The binder covers a largely helical face of a Spo0A-type C-terminal domain, where exposed aromatic and aliphatic side chains lie between a basic loop and several acidic residues.

Target sequence: MERKIRKILVELGMKQYLPGFQYIIEVEMLMFENRNRRLSEIYRIIGEEHSTKEKSVYQAIKWVVGNINTTTELYKKINETDKPVSIYMFVNSLYLYLWEDRKNED

Starting nanobody: QVQLQESGGGLVQAGGSLRLSCAASGSISSIAYMGWYRQAPGKEREFVAGIRRYGSTRYADSVKGRFTISRDNDTVYLQMNSLKPEDTAVYYCAAVGFVSEDSTAVKEYWGQGTQVTVSS

Predicted structure:
């Protein structure tokens, strides 16, 4: 799962050295672990893991999502638009994209 | 909360056609995805076709050009043309919805399945 998410984010043009890159991977992995968490709880968990504040996690994710190249075919497949989307929409759309064919990963 | 009811399965000769329907009912406010999955005896369940809320579609390579997914509100259809014996399986409808906009809580729903049998 983690390796698949990493490949998708790289294909979207997201820079691996930015903290938000790793945080998005961890958001998705936490969502697959427990589907009843709020995003704020997820950010808090990630913040504790990385010795940083919930708001710092949010800002790092906001930066990388806000700088995605929205013109790629993969972006359109995930988000059903070539326009920027909110963090909430991006994270849930990526979760759904991963969910649709997760059976192929056994 | 949400129930999925498949219909339209049956026995058909190779080269024939069937149309599957899946109606979603209940109190869910938002279904983001509906799709079809199939499982042949002794095999793993596999993706067949899916459709997103705004109409984006995806197909397994094995069915491209033969199957068409479409959606009318909370009902999804699978038009299956040029059927082959290897399409024989139980076909399951699935749906995914998000609980609220401030949560990543996800609900997934599955139908009980409908049998498609393609005789040679």
């Amino acid at each position: 799962m983690e390796r698949k998410i990493r490949k998708i984010l790289v294909e979207l043009g997201m820079k691996q050295y930015l903290p938000g890159f790793q945080y998005i991977i961890e958001v998705e992995m936490l969502m697959f672990e427990n589907r009843n968490r709020r995003l704020s709880e997820i950010y808090r968990i990630i913040g504790e893991e990385h010795s940083t504040k919930e708001k710092s996690v949010y800002q790092a994710i906001k930066w990388v999502v806000g700088n995605i190249n929205t013109t790629t075919e993969l972006y359109k497949k995930i988000n059903e638009t070539d326009k920027p989307v909110s963090i909430y929409m991006f994270v849930n759309s990526l979760y759904l994209y991963l969910w649709e064919d997760r059976k192929n990963e056994d | 909360q949400v129930q999925l009811q498949e219909s339209g399965g049956g026995l058909v000769q190779a080269g024939g056609s069937l149309r599957l329907s899946c109606a979603a009912s209940g109190s869910i406010s938002s279904i983001a995805y509906m799709g079809w999955y199939r499982q042949a005896p002794g095999k793993e369940r596999e993706f067949v076709a899916g459709i997103r809320r705004y109409g984006s579609t995806r197909y397994a390579d094995s069915v491209k050009g033969r199957f068409t997914i479409s959606r009318d509100n909370d009902t999804v259809y699978l038009q299956m043309n040029s059927l082959k014996p290897e399409d024989t399986a139980v076909y399951y409808c699935a749906a995914v919805g998000f609980v609220s906009e401030d949560s990543t809580a996800v609900k997934e729903y599955w139908g009980q399945g409908t049998q498609v049998t393609v005789s040679s």

Both chains are numbered sequentially, without an antibody numbering scheme. At the start, the binder's CDR2 meets target E80, E100 and D101, while its CDR3 crosses the helix carrying Y88, L96 and W99 to reach the R35–R38 loop. All structures and changes in binding come from computation, not experiment. Every swap is in the binder and is made on the incumbent, the best design so far.

## Trial 1: S56D/F98L

The sequence containing S56D/F98L is predicted to bind more loosely. In the incumbent, binder S56 hydrogen-bonds to target E80, and binder F98 rests against target N92. The variant has no reliable pose. Aspartate may repel E80, or leucine may fill less space than the ring, but the effects cannot be separated.

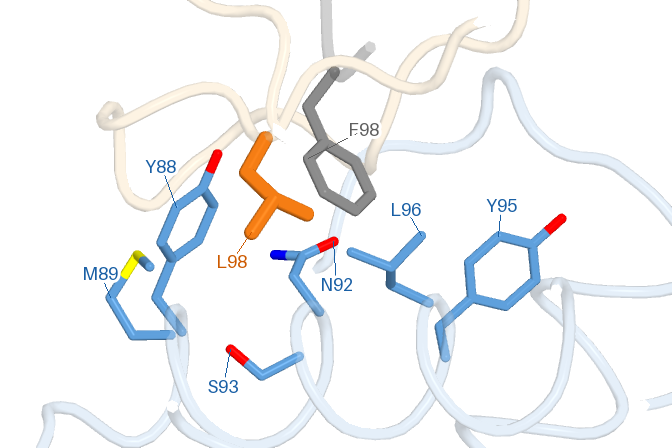
F98L near target N92, Y95 and L96, with the old side chain gray, the new one orange and target residues blue. Throughout, dashed lines are the polar contacts of just the one model drawn; a bond that most other predictions lack is treated as absent in the text.

## Trial 2: T104G

With T104G in place, modelled binding is about the same. Threonine packs against target M31 and L39 and hydrogen-bonds to the R37 backbone, whereas glycine only grazes them. A new salt bridge from binder E44 to target K103 may offset the loss. The swap is not kept.

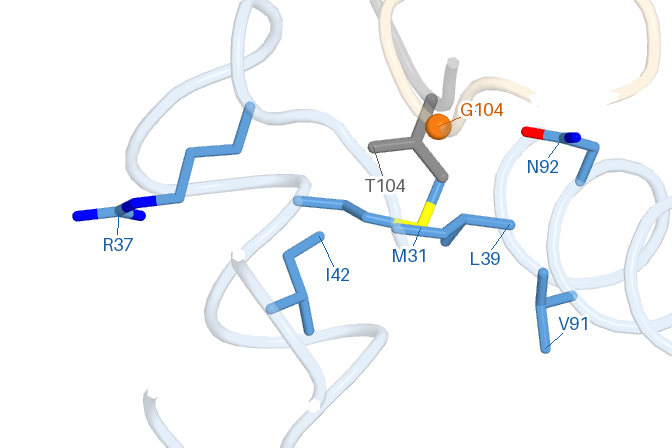
T104G beside target M31, R37 and L39.

## Trial 3: R52Y

The R52Y variant is a worse predicted binder than the incumbent. The arginine forms a salt bridge with target E100, hydrogen-bonds to the I78 backbone and lies against E80 and L96. The variant cannot be placed with confidence, but a neutral ring probably suits this acidic site less well than a flexible cation.

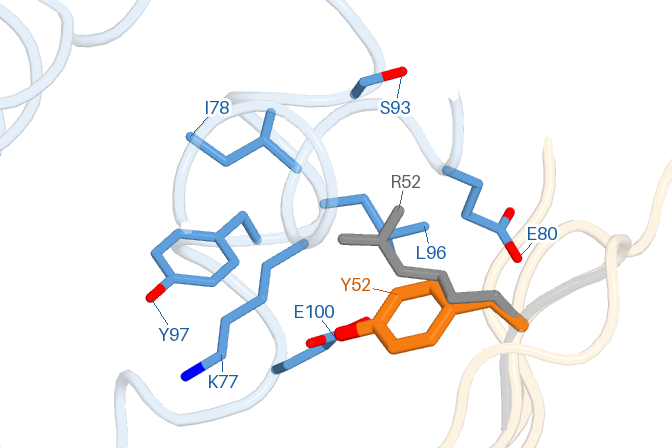
R52Y, overlaid on the earlier design's pose, near target I78, E80 and E100.

## Trial 4: S103R

Following S103R, the target is expected to be bound about as well as by the incumbent, which stays. The serine's backbone hydrogen bond to target Y88 goes, and the arginine sits near the like-charged target R38. A new hydrogen bond from binder K107 to target N36 may partly compensate.

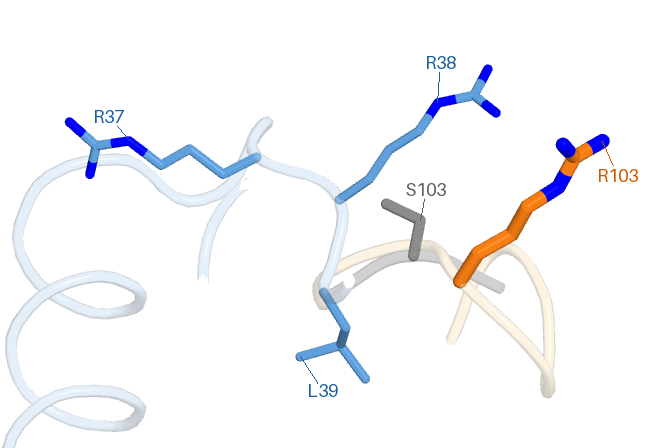
S103R beside target R37, R38 and L39.

## Trial 5: Y33R/R52F

Y33R/R52F likely makes the binder looser, and its pose is uncertain. Binder Y33, in CDR1, normally lies on target L96, W99 and E100. Arginine puts a charge on that partly hydrophobic patch, while phenylalanine cannot supply the polar bonds of binder R52. Either could be responsible.

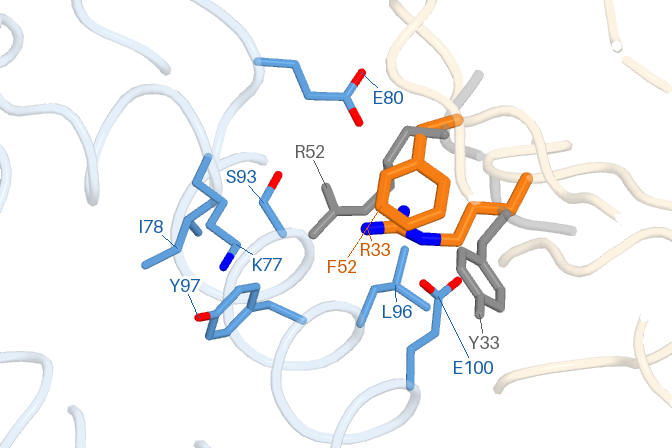
R52F and Y33R, with target I78, E80, L96 and E100.

## Trial 6: R52W/S56E

The sequence containing R52W/S56E binds more loosely in the prediction. No dependable pose emerges. Both original residues contact target E80, and the pair of swaps removes a positive charge there while adding a negative one, which plausibly makes CDR2 a poorer match.

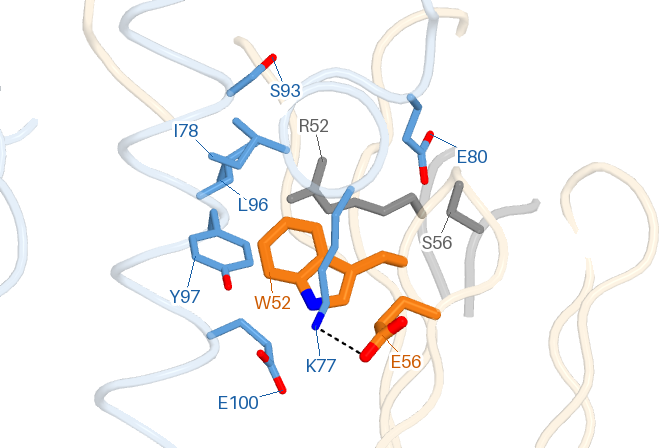
R52W and S56E, with target I78, E80 and E100.

## Trial 7: S56I

With S56I in place, the binder is expected to hold the target about equally well. Isoleucine still packs against target E80 but loses the serine's hydrogen bonds, so these appear dispensable. The incumbent keeps its serine.

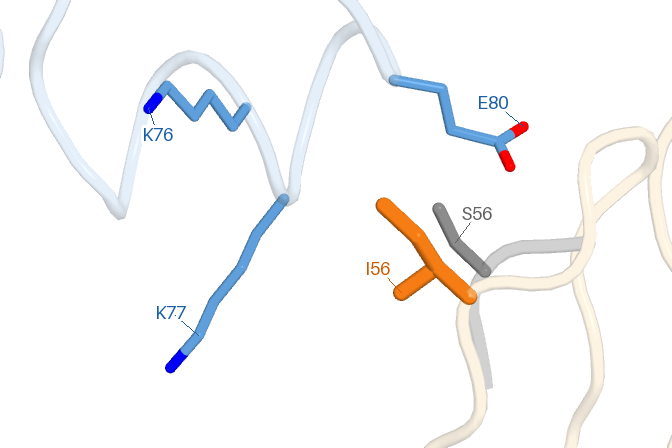
S56I beside target K76, K77 and E80.

## Trial 8: Y33A/A105D

The Y33A/A105D variant is computed to be a worse binder, with no trustworthy pose. Alanine removes the ring that covers target L96 and W99. Binder A105 touches target N36 and pairs backbone to backbone with R35, and aspartate may fit poorly there despite the nearby arginines. Neither swap is isolated.

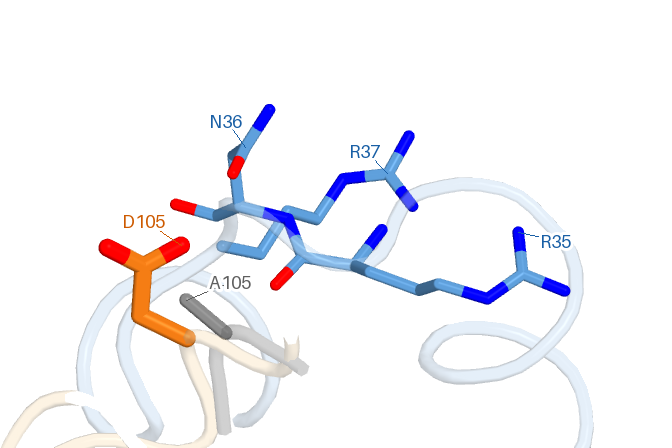
A105D beside target R35, N36 and R37.

## Trial 9: D102M

Following D102M, the target is predicted to be bound better. Aspartate scarcely reaches target R38 and Y88, whereas methionine packs on Y88, probably because a flexible nonpolar chain suits an aromatic ring. Binder S100 and S103 lose their backbone hydrogen bonds to Y88, but S103 gains one to target N92, and binder F98 now reaches target Y95. This variant becomes the incumbent.

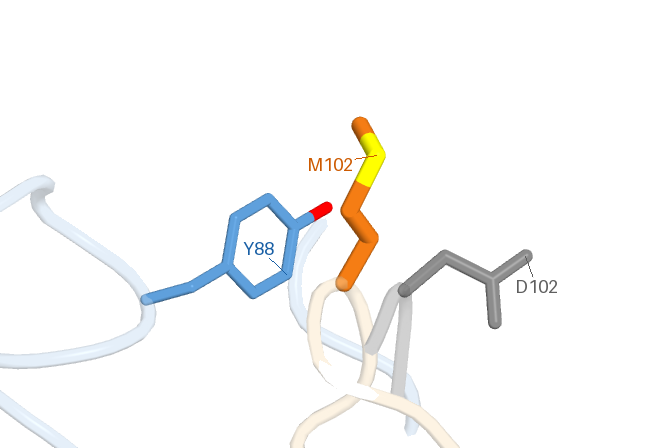
D102M beside target Y88.

## Trial 10: A105V

A105V likely makes the binder much tighter. Alanine packs only against target N36, while valine also reaches R38, and neighbouring binder T104 gains contact with target Y88. The branched side chain may fill space along the loop and steady this stretch of CDR3. It is carried forward with D102M.

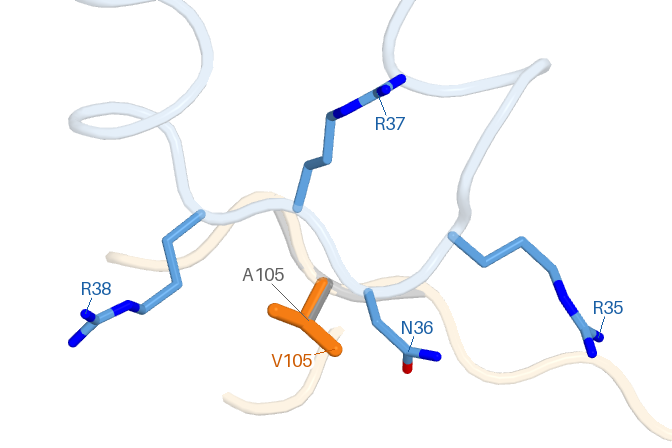
A105V beside target N36 and R38.

## Trial 11: R58H

The sequence containing R58H binds with essentially unchanged predicted tightness. Arginine contacts target Y97 and forms salt bridges with E100 and D101. Histidine instead hydrogen-bonds to E100 and packs against it and target K77, apparently an adequate substitute. The incumbent stands.

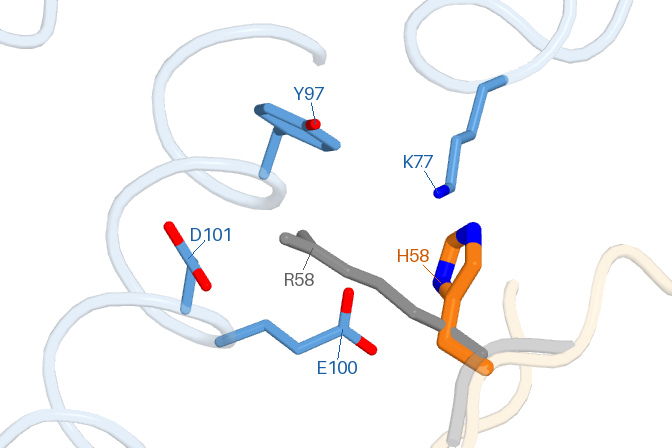
R58H among target K77, Y97, E100 and D101.

## Trial 12: R58P/V106F

With R58P/V106F in place, predicted binding is far worse and the pose is unresolved. Proline offers target E100 no hydrogen bond and may distort the binder's strand. Binder V106 sits between target R35 and Y95, where phenylalanine could be too bulky and upset the backbone pairing with R35. Either or both may be at fault.

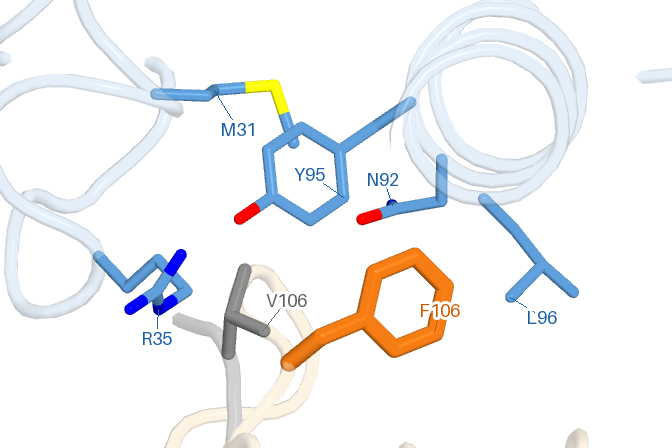
V106F near target M31, R35 and Y95.

## Trial 13: Y54G/S103E

The Y54G/S103E variant is a far worse predicted binder. Glutamate gains a salt bridge with target R38 but loses the serine's backbone bond to N92. Glycine keeps a backbone bond to target E80 but lacks the tyrosine's packing, and binder M102 no longer packs on target Y88. The new charge pair evidently does not make up for the combined losses.

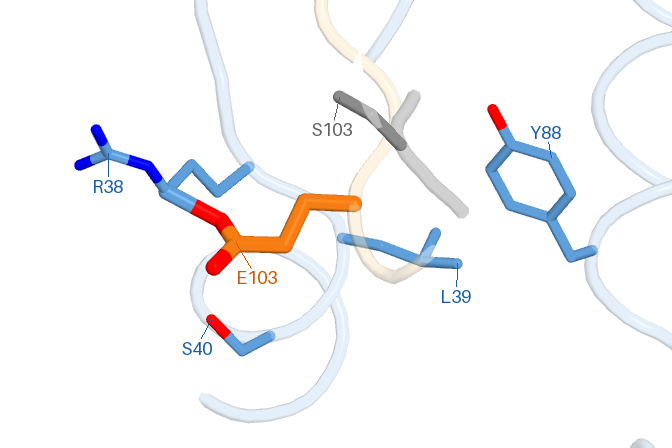
S103E near target R38 and Y88.

## Trial 14: R53N/E108R

Following R53N/E108R, the target is expected to be bound far less well. Binder R53 only brushes target E80, whereas binder E108 forms a salt bridge with target R35 and hydrogen bonds with Y95 and W99. Reversing the charge beside R35 is the likelier cause, though the swaps are paired and no reliable pose confirms it.

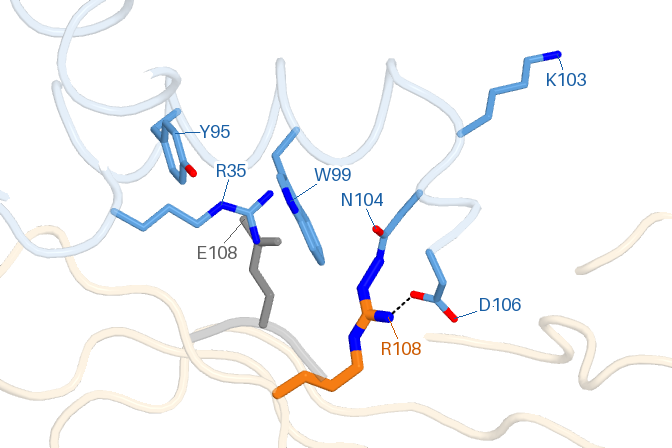
E108R near target R35, Y95 and W99.

## Trial 15: Y54I/F98N

Y54I/F98N likely makes the binder much looser. In the incumbent, binder Y54 lies against target E80, and binder F98 against target N92, Y95 and L96. The variant's placement is uncertain, but both rings are gone, and a small polar asparagine seems ill suited to the mostly nonpolar helix face.

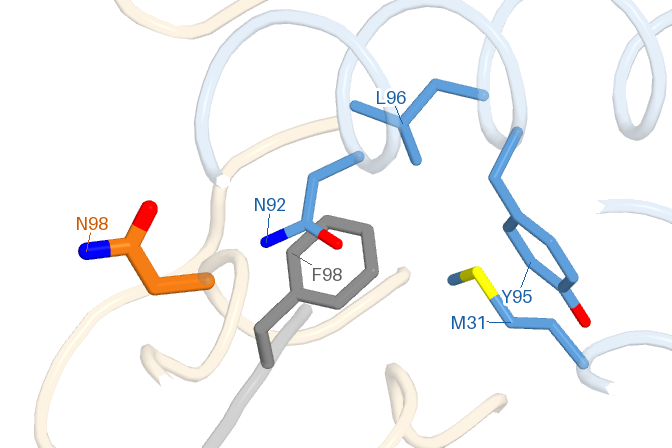
F98N, overlaid on the earlier design's pose, near target N92, Y95 and L96.

## Trial 16: A32G/E101A

The sequence containing A32G/E101A is predicted to bind more tightly. Before and after, binder position 32 makes only glancing contact with target L96, as does binder position 101 with target Y88. The salt bridge from binder R52 to target E100 and the hydrogen bond from binder E108 to target Y95 are lost, so the contacts do not explain the gain. Both swaps join the incumbent.

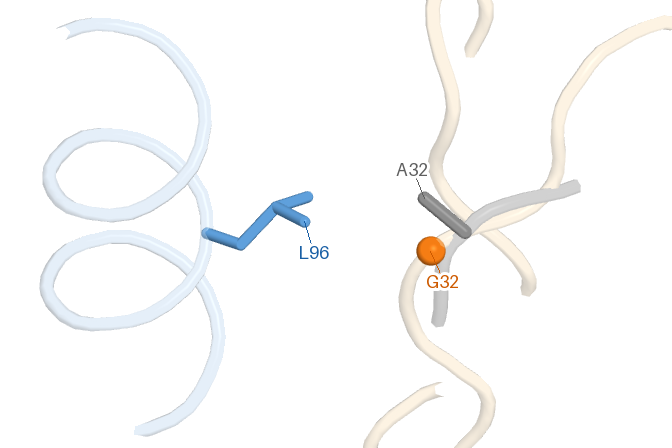
A32G beside target L96.

## Trial 17: A101E

With A101E in place, modelled binding is about the same, and alanine stays. Either residue hardly touches target Y88. Because restoring glutamate costs nothing evident, the previous gain probably comes from A32G, perhaps through added backbone freedom in CDR1.

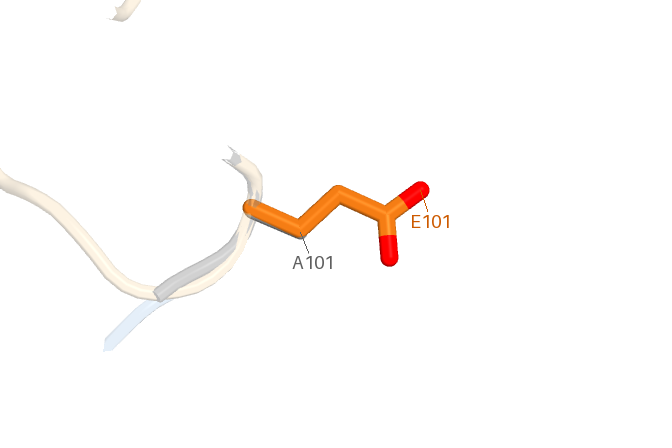
A101E, with no target residue near enough to be drawn.

## The resulting design

The best design overall carries A32G/E101A/D102M/A105V. It is predicted to bind far better than the starting nanobody, with a confidently modelled interface.

Final sequence: QVQLQESGGGLVQAGGSLRLSCAASGSISSIGYMGWYRQAPGKEREFVAGIRRYGSTRYADSVKGRFTISRDNDTVYLQMNSLKPEDTAVYYCAAVGFVSAMSTVVKEYWGQGTQVTVSS

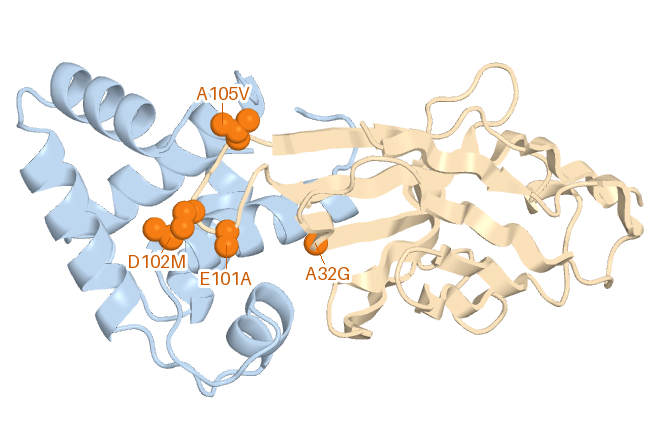
The final complex, with the target pale blue, the binder pale orange and side chains that differ from the start as orange spheres.

## What the target wants

The predictions favor nonpolar cover for the target helix spanning Y88 to W99, supplied by binder Y33, V96, F98, M102 and W110. The clearest gains come from methionine at binder position 102, against target Y88, and valine at 105, against target N36 and R38. Binder V106 pairs with the backbone of target R35, and the acidic binder E108 meets target R35 and R102.

On the acidic side, the models favor arginine at binder position 52, with Y54 and the CDR2 backbone holding target E80. Binder position 58 accepts arginine or histidine opposite target E100, position 56 serine or isoleucine, and position 104 threonine or glycine. Glycine appears preferable at binder position 32.

The predictions argue against an aromatic residue at binder position 52. Less certainly, since these swaps come only in pairs, they disfavor removing the rings at binder positions 33, 54 and 98, or introducing an acid at 56 or 105, proline at 58, a bulky ring at 106 or a positive charge at 108.